Client: The site on my target, a bacterial polyketide cyclase, features a helix-borne phenylalanine flanked by a glutamine and a glycine. I have a 91-residue minibinder for it.

Target sequence: MPRKNPVTPEDSQPRSIVEAYHRAWTGGDVETAMAFVADDVSCRAPGVDLHGKSEYEQFIGGFAPRLTGLVDIASFADGNRVALFYCPQTAVADAAPVAECFTVEGGKIVDSVLIFDRLSFAPPADKA

Starting design: NPNREYSDAQVEEAFEAIKEFLKRNGYKIPEENEDELREKIREGLADEDVGKGAIIALKATMELADEPLDFIVQMDLFQLLKNVFRRIRAQ

Predicted complex (target, then binder):
Amino acid sequence: MPRKNPVTPEDSQPRSIVEAYHRAWTGGDVETAMAFVADDVSCRAPGVDLHGKSEYEQFIGGFAPRLTGLVDIASFADGNRVALFYCPQTAVADAAPVAECFTVEGGKIVDSVLIFDRLSFAPPADKA
Amino acid sequence: NPNREYSDAQVEEAFEAIKEFLKRNGYKIPEENEDELREKIREGLADEDVGKGAIIALKATMELADEPLDFIVQMDLFQLLKNVFRRIRAQ
């Protein structure tokens, strides 16, 4: 039996919104992903704070083209808060985990916190 | 102030911050691209939204640098640009 039955009260739940956002941008469709993001979104990430949809889009649009693979680890939801754990694979990282904690309001992501070890994603010490 | 004009010295302050940042990270702006970057910095400073203005300068730097910037470098440059633009706009 499929877990996502149309008659459940969770059909528009924050978890499905965040998962659709995640699938879209990790699949290379940043424009579709941004449809789930509020105009006034805030994001805290290592080394940068993002305010507003334009900054948020610049951030994920800069990262998404670098993906060479993806390993999803887990997702959890508690009310309007959703946590994703995954390994985005790039030329410099293949097993480095990332955590994202989202807050959803009115069907849109309004806040996120992104947690990862910058050294795992850092460029080589000098450009070779 | 969306109609505020910024002096050549203020544009140069931001331009020099970008050049020093890029150098520390193993990048450079080729000489033939320097004036175009200054023009984009002035355009970015004129935007009333510091974040949107910083994006203008960030995108220009990414296009005009000698090599594509790594993502972590892009993140750090973006934060630098917002900080520098806030400082200049407060002068």

Consultant: All the structures and binding outcomes we discuss come from prediction, with nothing measured. That phenylalanine is target Phe59, and the binder meets the site mainly through its third and fourth helices. Each design is compared with the incumbent, the best so far.

Client: Binder Met75, in the fourth helix, rests on Phe59. Is the predicted effect of M75L on affinity positive, negative or null?

Consultant: Null, so the incumbent stays. Leucine also reaches Phe59, and either flexible or branched hydrocarbon seems to serve here.

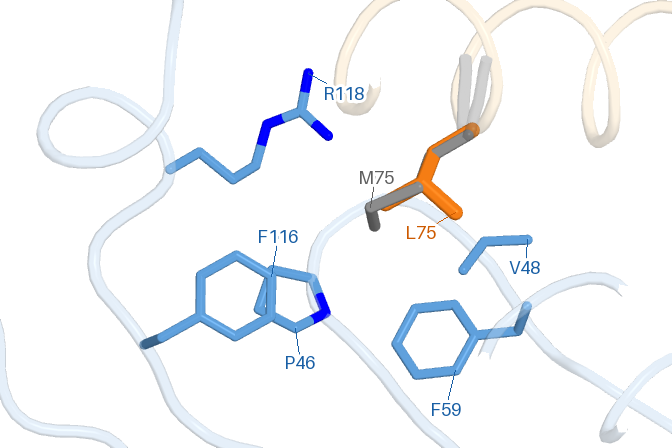
M75L near target Val48, Phe59 and Phe116, with the old side chain gray, the new one orange and target residues blue. Each close-up shows one of several predicted models, with close polar atoms joined by dashes; only those that persist from model to model count as bonds in the text.

Client: Binder Gly51, in the third helix, grazes target Glu55. Is G51T tolerated without loss of predicted affinity?

Consultant: No, the loss is large. No reliable bound arrangement emerges. Glycine has no side chain, so threonine may demand room that isn't there.

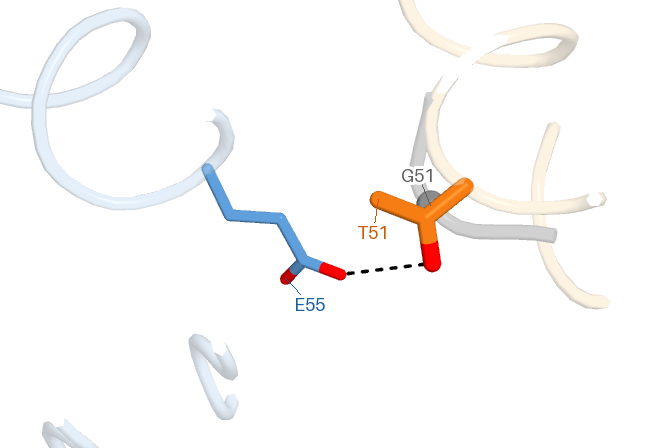
G51T beside target Glu55.

Client: Binder Asp70, in the loop before the fourth helix, lies against target Pro123. True or false: D70R is predicted to weaken binding.

Consultant: True, greatly. Arginine still touches Pro123, so contacts don't explain it. A positive charge may be unwelcome near target Arg66.

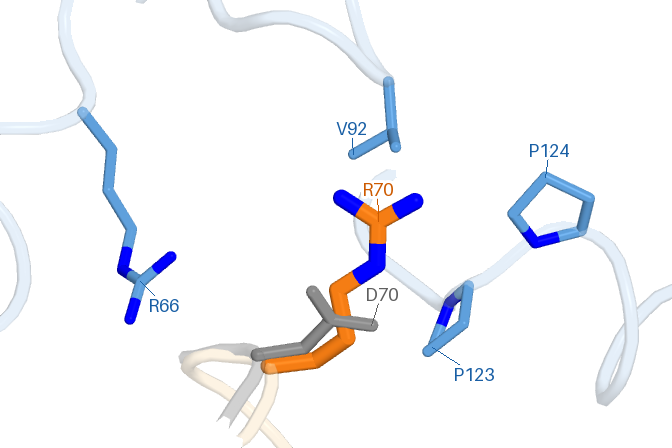
D70R with target Arg66, Val92, Pro123 and Pro124.

Client: Binder Phe71, starting the fourth helix, nestles against target Phe59, Gly62, Phe63 and Arg66. Which way does F71M move predicted affinity, if at all?

Consultant: Sharply down. Methionine keeps only Phe63. Other contacts shift, including a new salt bridge from binder Asp70 to target Arg66, without making up the loss. A flat ring probably covers the opening above Gly62 better than a thin chain.

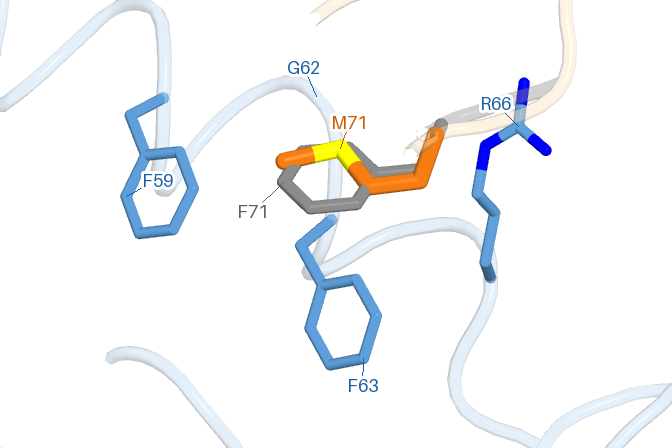
F71M with target Phe59, Gly62, Phe63 and Arg66.

Client: Next door, binder Ile72 leans on target Arg118 and Phe121. Does predicted affinity survive I72A?

Consultant: No, it falls. Alanine makes a backbone hydrogen bond with Arg118 but loses the packing, presumably because a methyl group covers too little nonpolar surface.

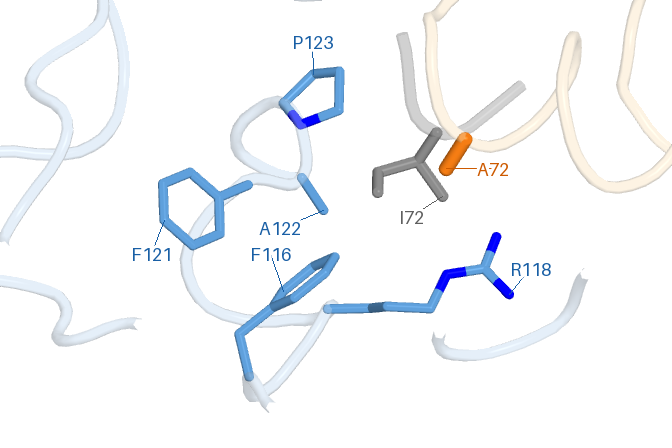
I72A with target Phe116, Arg118, Phe121, Ala122 and Pro123.

Client: Back to binder Phe71, lying over target Phe59 and Phe63. True or false: F71L makes a weaker binder in the prediction.

Consultant: True, far weaker, and the binder has no convincing placement. Being hydrophobic is apparently not enough to replace the ring.

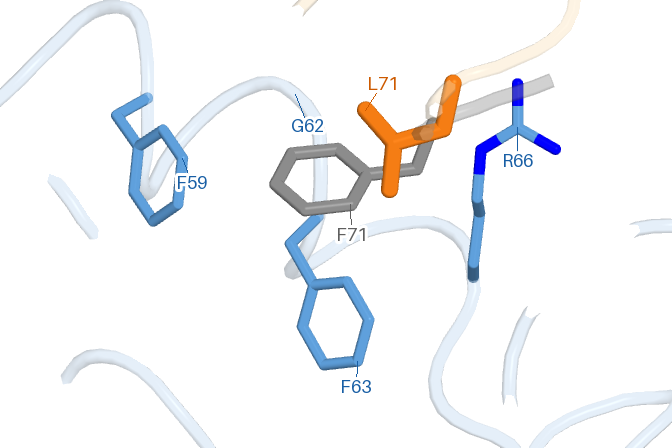
F71L with target Phe59, Gly62, Phe63 and Arg66.

Client: What about D70F, replacing the binder aspartate that touches target Pro123? Is the predicted effect positive, negative or null?

Consultant: Null, and the incumbent stays. The ring reaches target Val92 and Pro124 as well as Pro123. The negative charge looks dispensable, though the added packing may merely offset its loss.

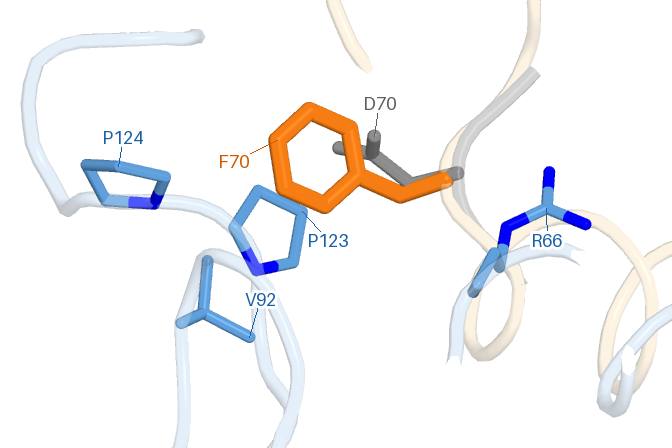
D70F with target Arg66, Val92, Pro123 and Pro124.

Client: Can binder Gly51, just brushing target Glu55, take G51N without losing predicted affinity?

Consultant: No, it drops steeply, with no dependable model of the complex. Asparagine lacks threonine's branching next to the backbone, which suggests that bulk itself is the trouble.

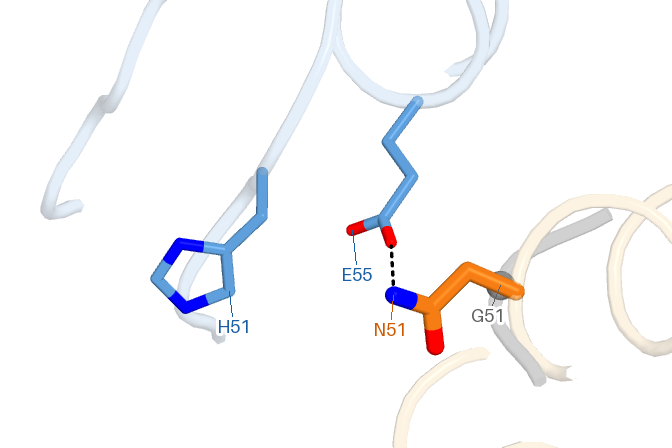
G51N with target His51 and Glu55.

Client: Binder Ile55, in the third helix, sits against target Ser54, Glu55 and Gln58. True or false: I55L is expected to bind more weakly.

Consultant: True. Leucine touches the same residues, while binder Lys52 loses target Ser54 and binder Met75 gains target Val48. Moving the branch may slightly reseat the helix, though the contacts give no clear cause.

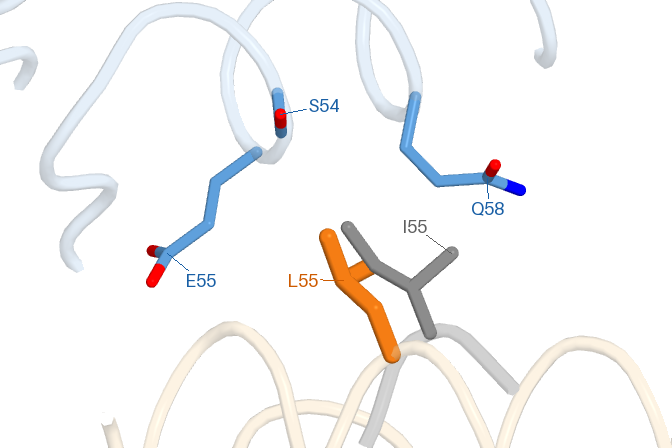
I55L with target Ser54, Glu55 and Gln58.

Client: Binder Asp70 again, against target Pro123. Does D70P raise, lower or preserve predicted affinity?

Consultant: It lowers it. Proline still meets Pro123, but binder Phe71 loses target Arg66. The constrained backbone may pull that neighboring ring out of position.

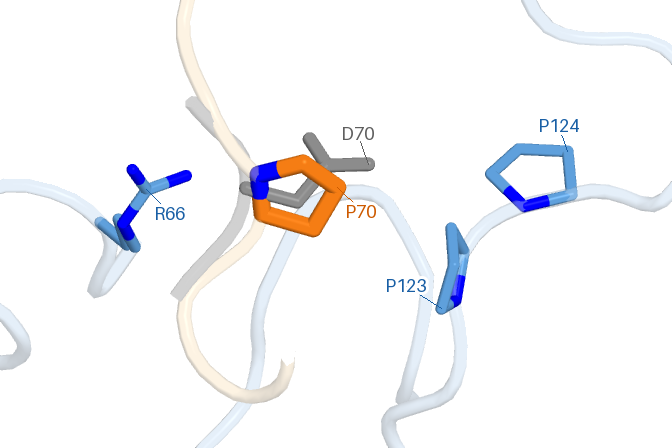
D70P with target Arg66, Pro123 and Pro124.

Client: Binder Val73, in the fourth helix, has no lasting contact with the target. Is V73A tolerated without loss of predicted affinity?

Consultant: Yes, and it even improves, making this the new incumbent. Alanine makes no steady contact either, but binder Ile72 now reaches target Ala122. Alanine suits helices better than valine, so it may help this turn settle against the target.

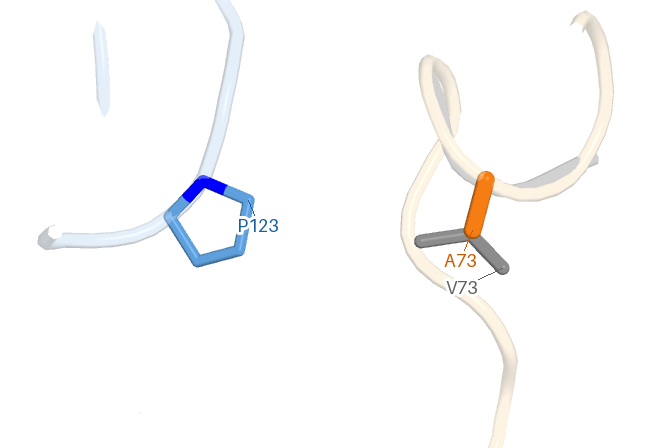
V73A near target Pro123.

Client: Farther along that helix, binder Lys82 hydrogen-bonds to the backbone of target Asp49 and forms a salt bridge with target Glu55. True or false: K82R weakens predicted binding.

Consultant: True, by a wide margin. Arginine makes both interactions too, so they don't account for it. Perhaps its broad, flat tip fits less well than lysine's compact amine.

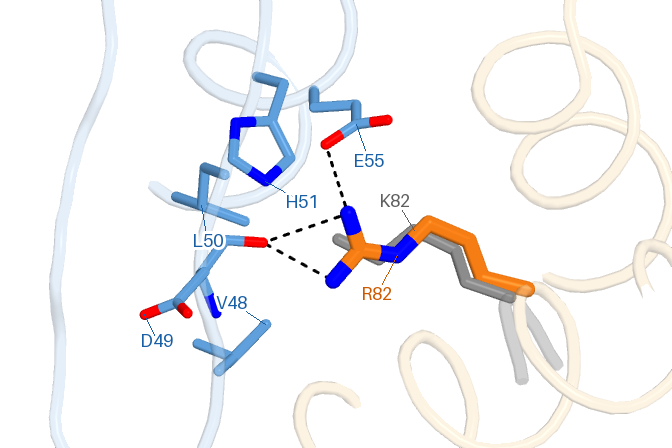
K82R with target Val48, Asp49, Leu50, His51 and Glu55.

Client: Its neighbor, binder Asn83, makes no regular target contact. Is the predicted effect of N83D positive, negative or null?

Consultant: Positive, so it joins V73A in the incumbent. Aspartate has no steady target contact either. It might stabilize the helix by pairing with binder Arg86 or Arg87 a turn away, but that is conjecture.

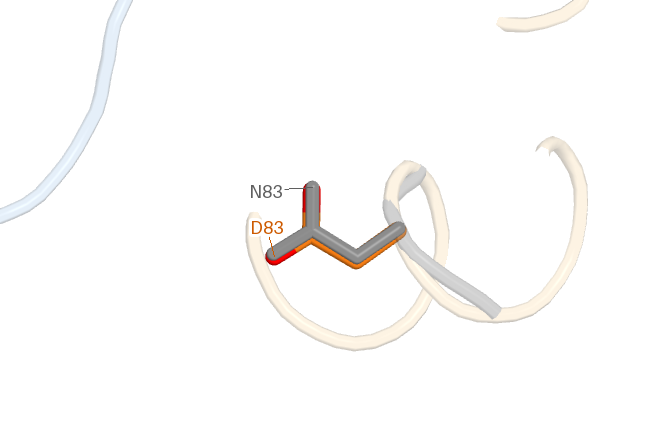
N83D, with no target residue close enough to draw.

Client: Does binder Phe71, against target Phe59, Gly62, Phe63 and Arg66, tolerate F71I with predicted affinity intact?

Consultant: No, affinity is predicted to fall. Isoleucine holds Phe63 and Arg66 but loses Phe59 and Gly62. Like methionine and leucine, it seems a poor match for a surface that accommodates a flat ring.

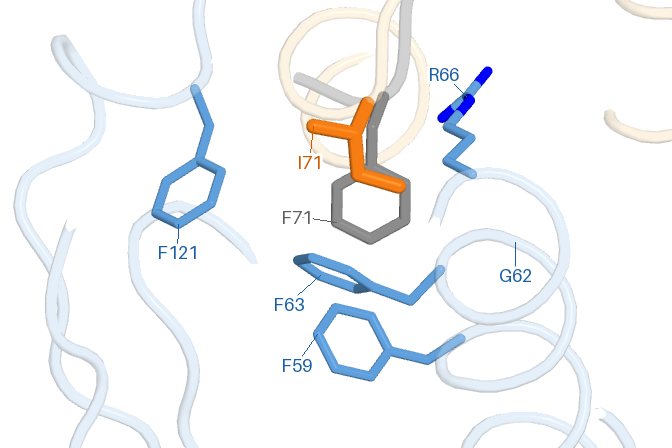
F71I with target Phe59, Gly62, Phe63, Arg66 and Phe121.

Client: Binder Ile72 now contacts target Arg118, Phe121 and Ala122. True or false: I72T makes the modelled binding weaker.

Consultant: True, much weaker. Threonine only skims target Arg118, Phe121 and Pro123, and binder Met75 loses target Phe116. As with alanine, there is probably too little hydrocarbon, and a hydroxyl may suit this patch poorly.

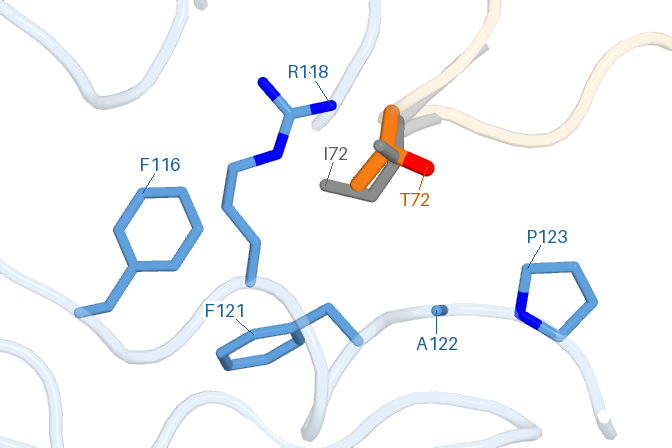
I72T with target Phe116, Arg118, Phe121, Ala122 and Pro123.

Client: Binder Phe78, in the middle of the fourth helix, presses on target Leu50 and Glu55. What does F78Y do to predicted affinity?

Consultant: The effect is negative. Tyrosine keeps those contacts and adds a hydrogen bond to Glu55. That bond may not repay the cost of stripping water from the hydroxyl and the carboxylate.

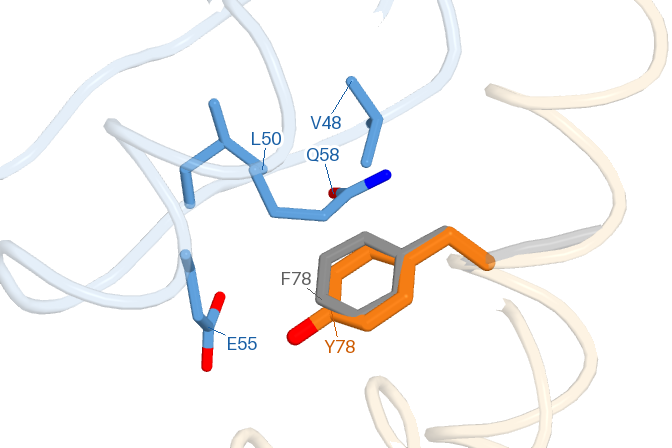
F78Y with target Val48, Leu50, Glu55 and Gln58.

Client: Is G51K tolerated in the prediction, replacing the binder glycine at the edge of target Glu55?

Consultant: No, predicted affinity plunges, and the binding position becomes uncertain. Lysine could in principle pair with glutamate, but as with threonine and asparagine, space seems to be lacking.

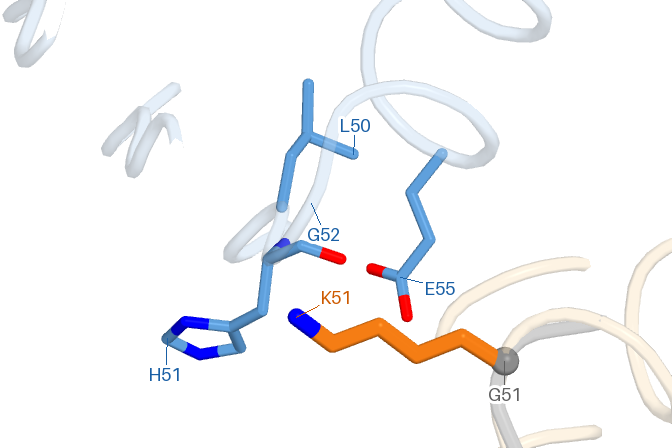
G51K laid onto the incumbent's pose, with target Leu50, His51, Gly52 and Glu55.

Client: Binder Leu81, in the fourth helix, has no persistent target contact. True or false: L81I makes a weaker predicted binder.

Consultant: False, it is predicted to be stronger and becomes the incumbent. Isoleucine makes no steady contact either, leaving the gain unexplained. It may pack better within the binder.

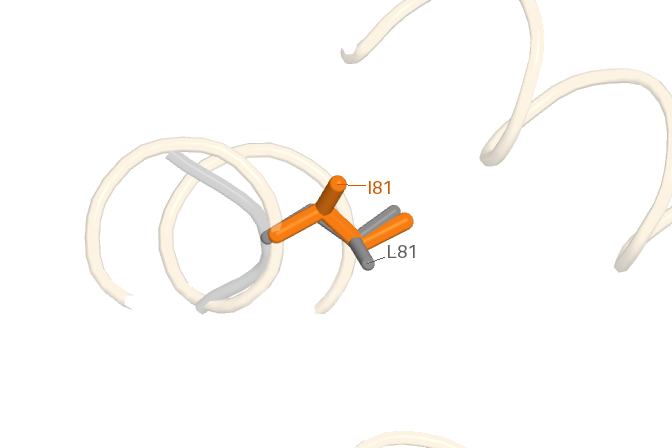
L81I, with no target residue near enough to show.

Client: Which design comes out best overall?

Consultant: The one carrying V73A, N83D and L81I. It is predicted to bind far better than the start, with a confidently modelled interface.

Final design: NPNREYSDAQVEEAFEAIKEFLKRNGYKIPEENEDELREKIREGLADEDVGKGAIIALKATMELADEPLDFIAQMDLFQLIKDVFRRIRAQ

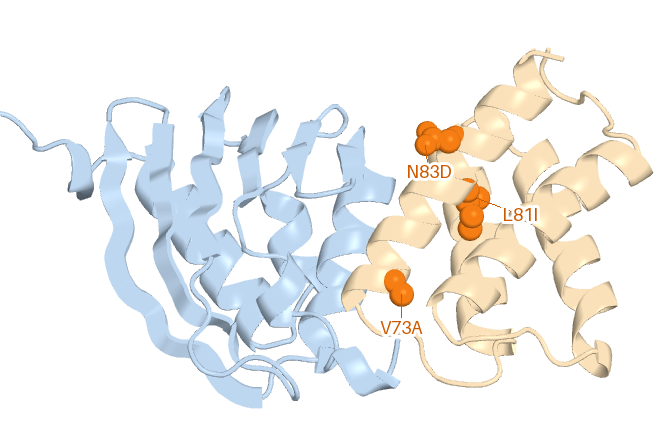
The final complex, with the target pale blue, the binder pale orange and side chains that differ from the start as orange spheres.

Client: So what does this target want from a binder?

Consultant: The predictions favor a largely nonpolar helical face. That means an aromatic ring at binder position 71 over target Phe59, Gly62 and Phe63, a sizeable hydrophobic residue at 72 against target Arg118 and Phe121, methionine or leucine at 75 on target Phe59, and phenylalanine at 78 on target Leu50. On the third helix, they favor glycine at 51 and isoleucine at 55.

They prefer lysine at binder position 82, engaging target Asp49 and Glu55. The model also keeps binder Asp76 paired with target Arg118 and binder Gln79 bonded to the backbone of target Asp49, though these designs test neither.

They argue against added bulk at binder position 51, arginine or proline at 70, aliphatic replacements at 71, small residues at 72, tyrosine at 78 and arginine at 82. Every predicted gain comes from a fourth-helix position without steady target contact, which suggests preserving the contacting side chains and refining the helix that presents them.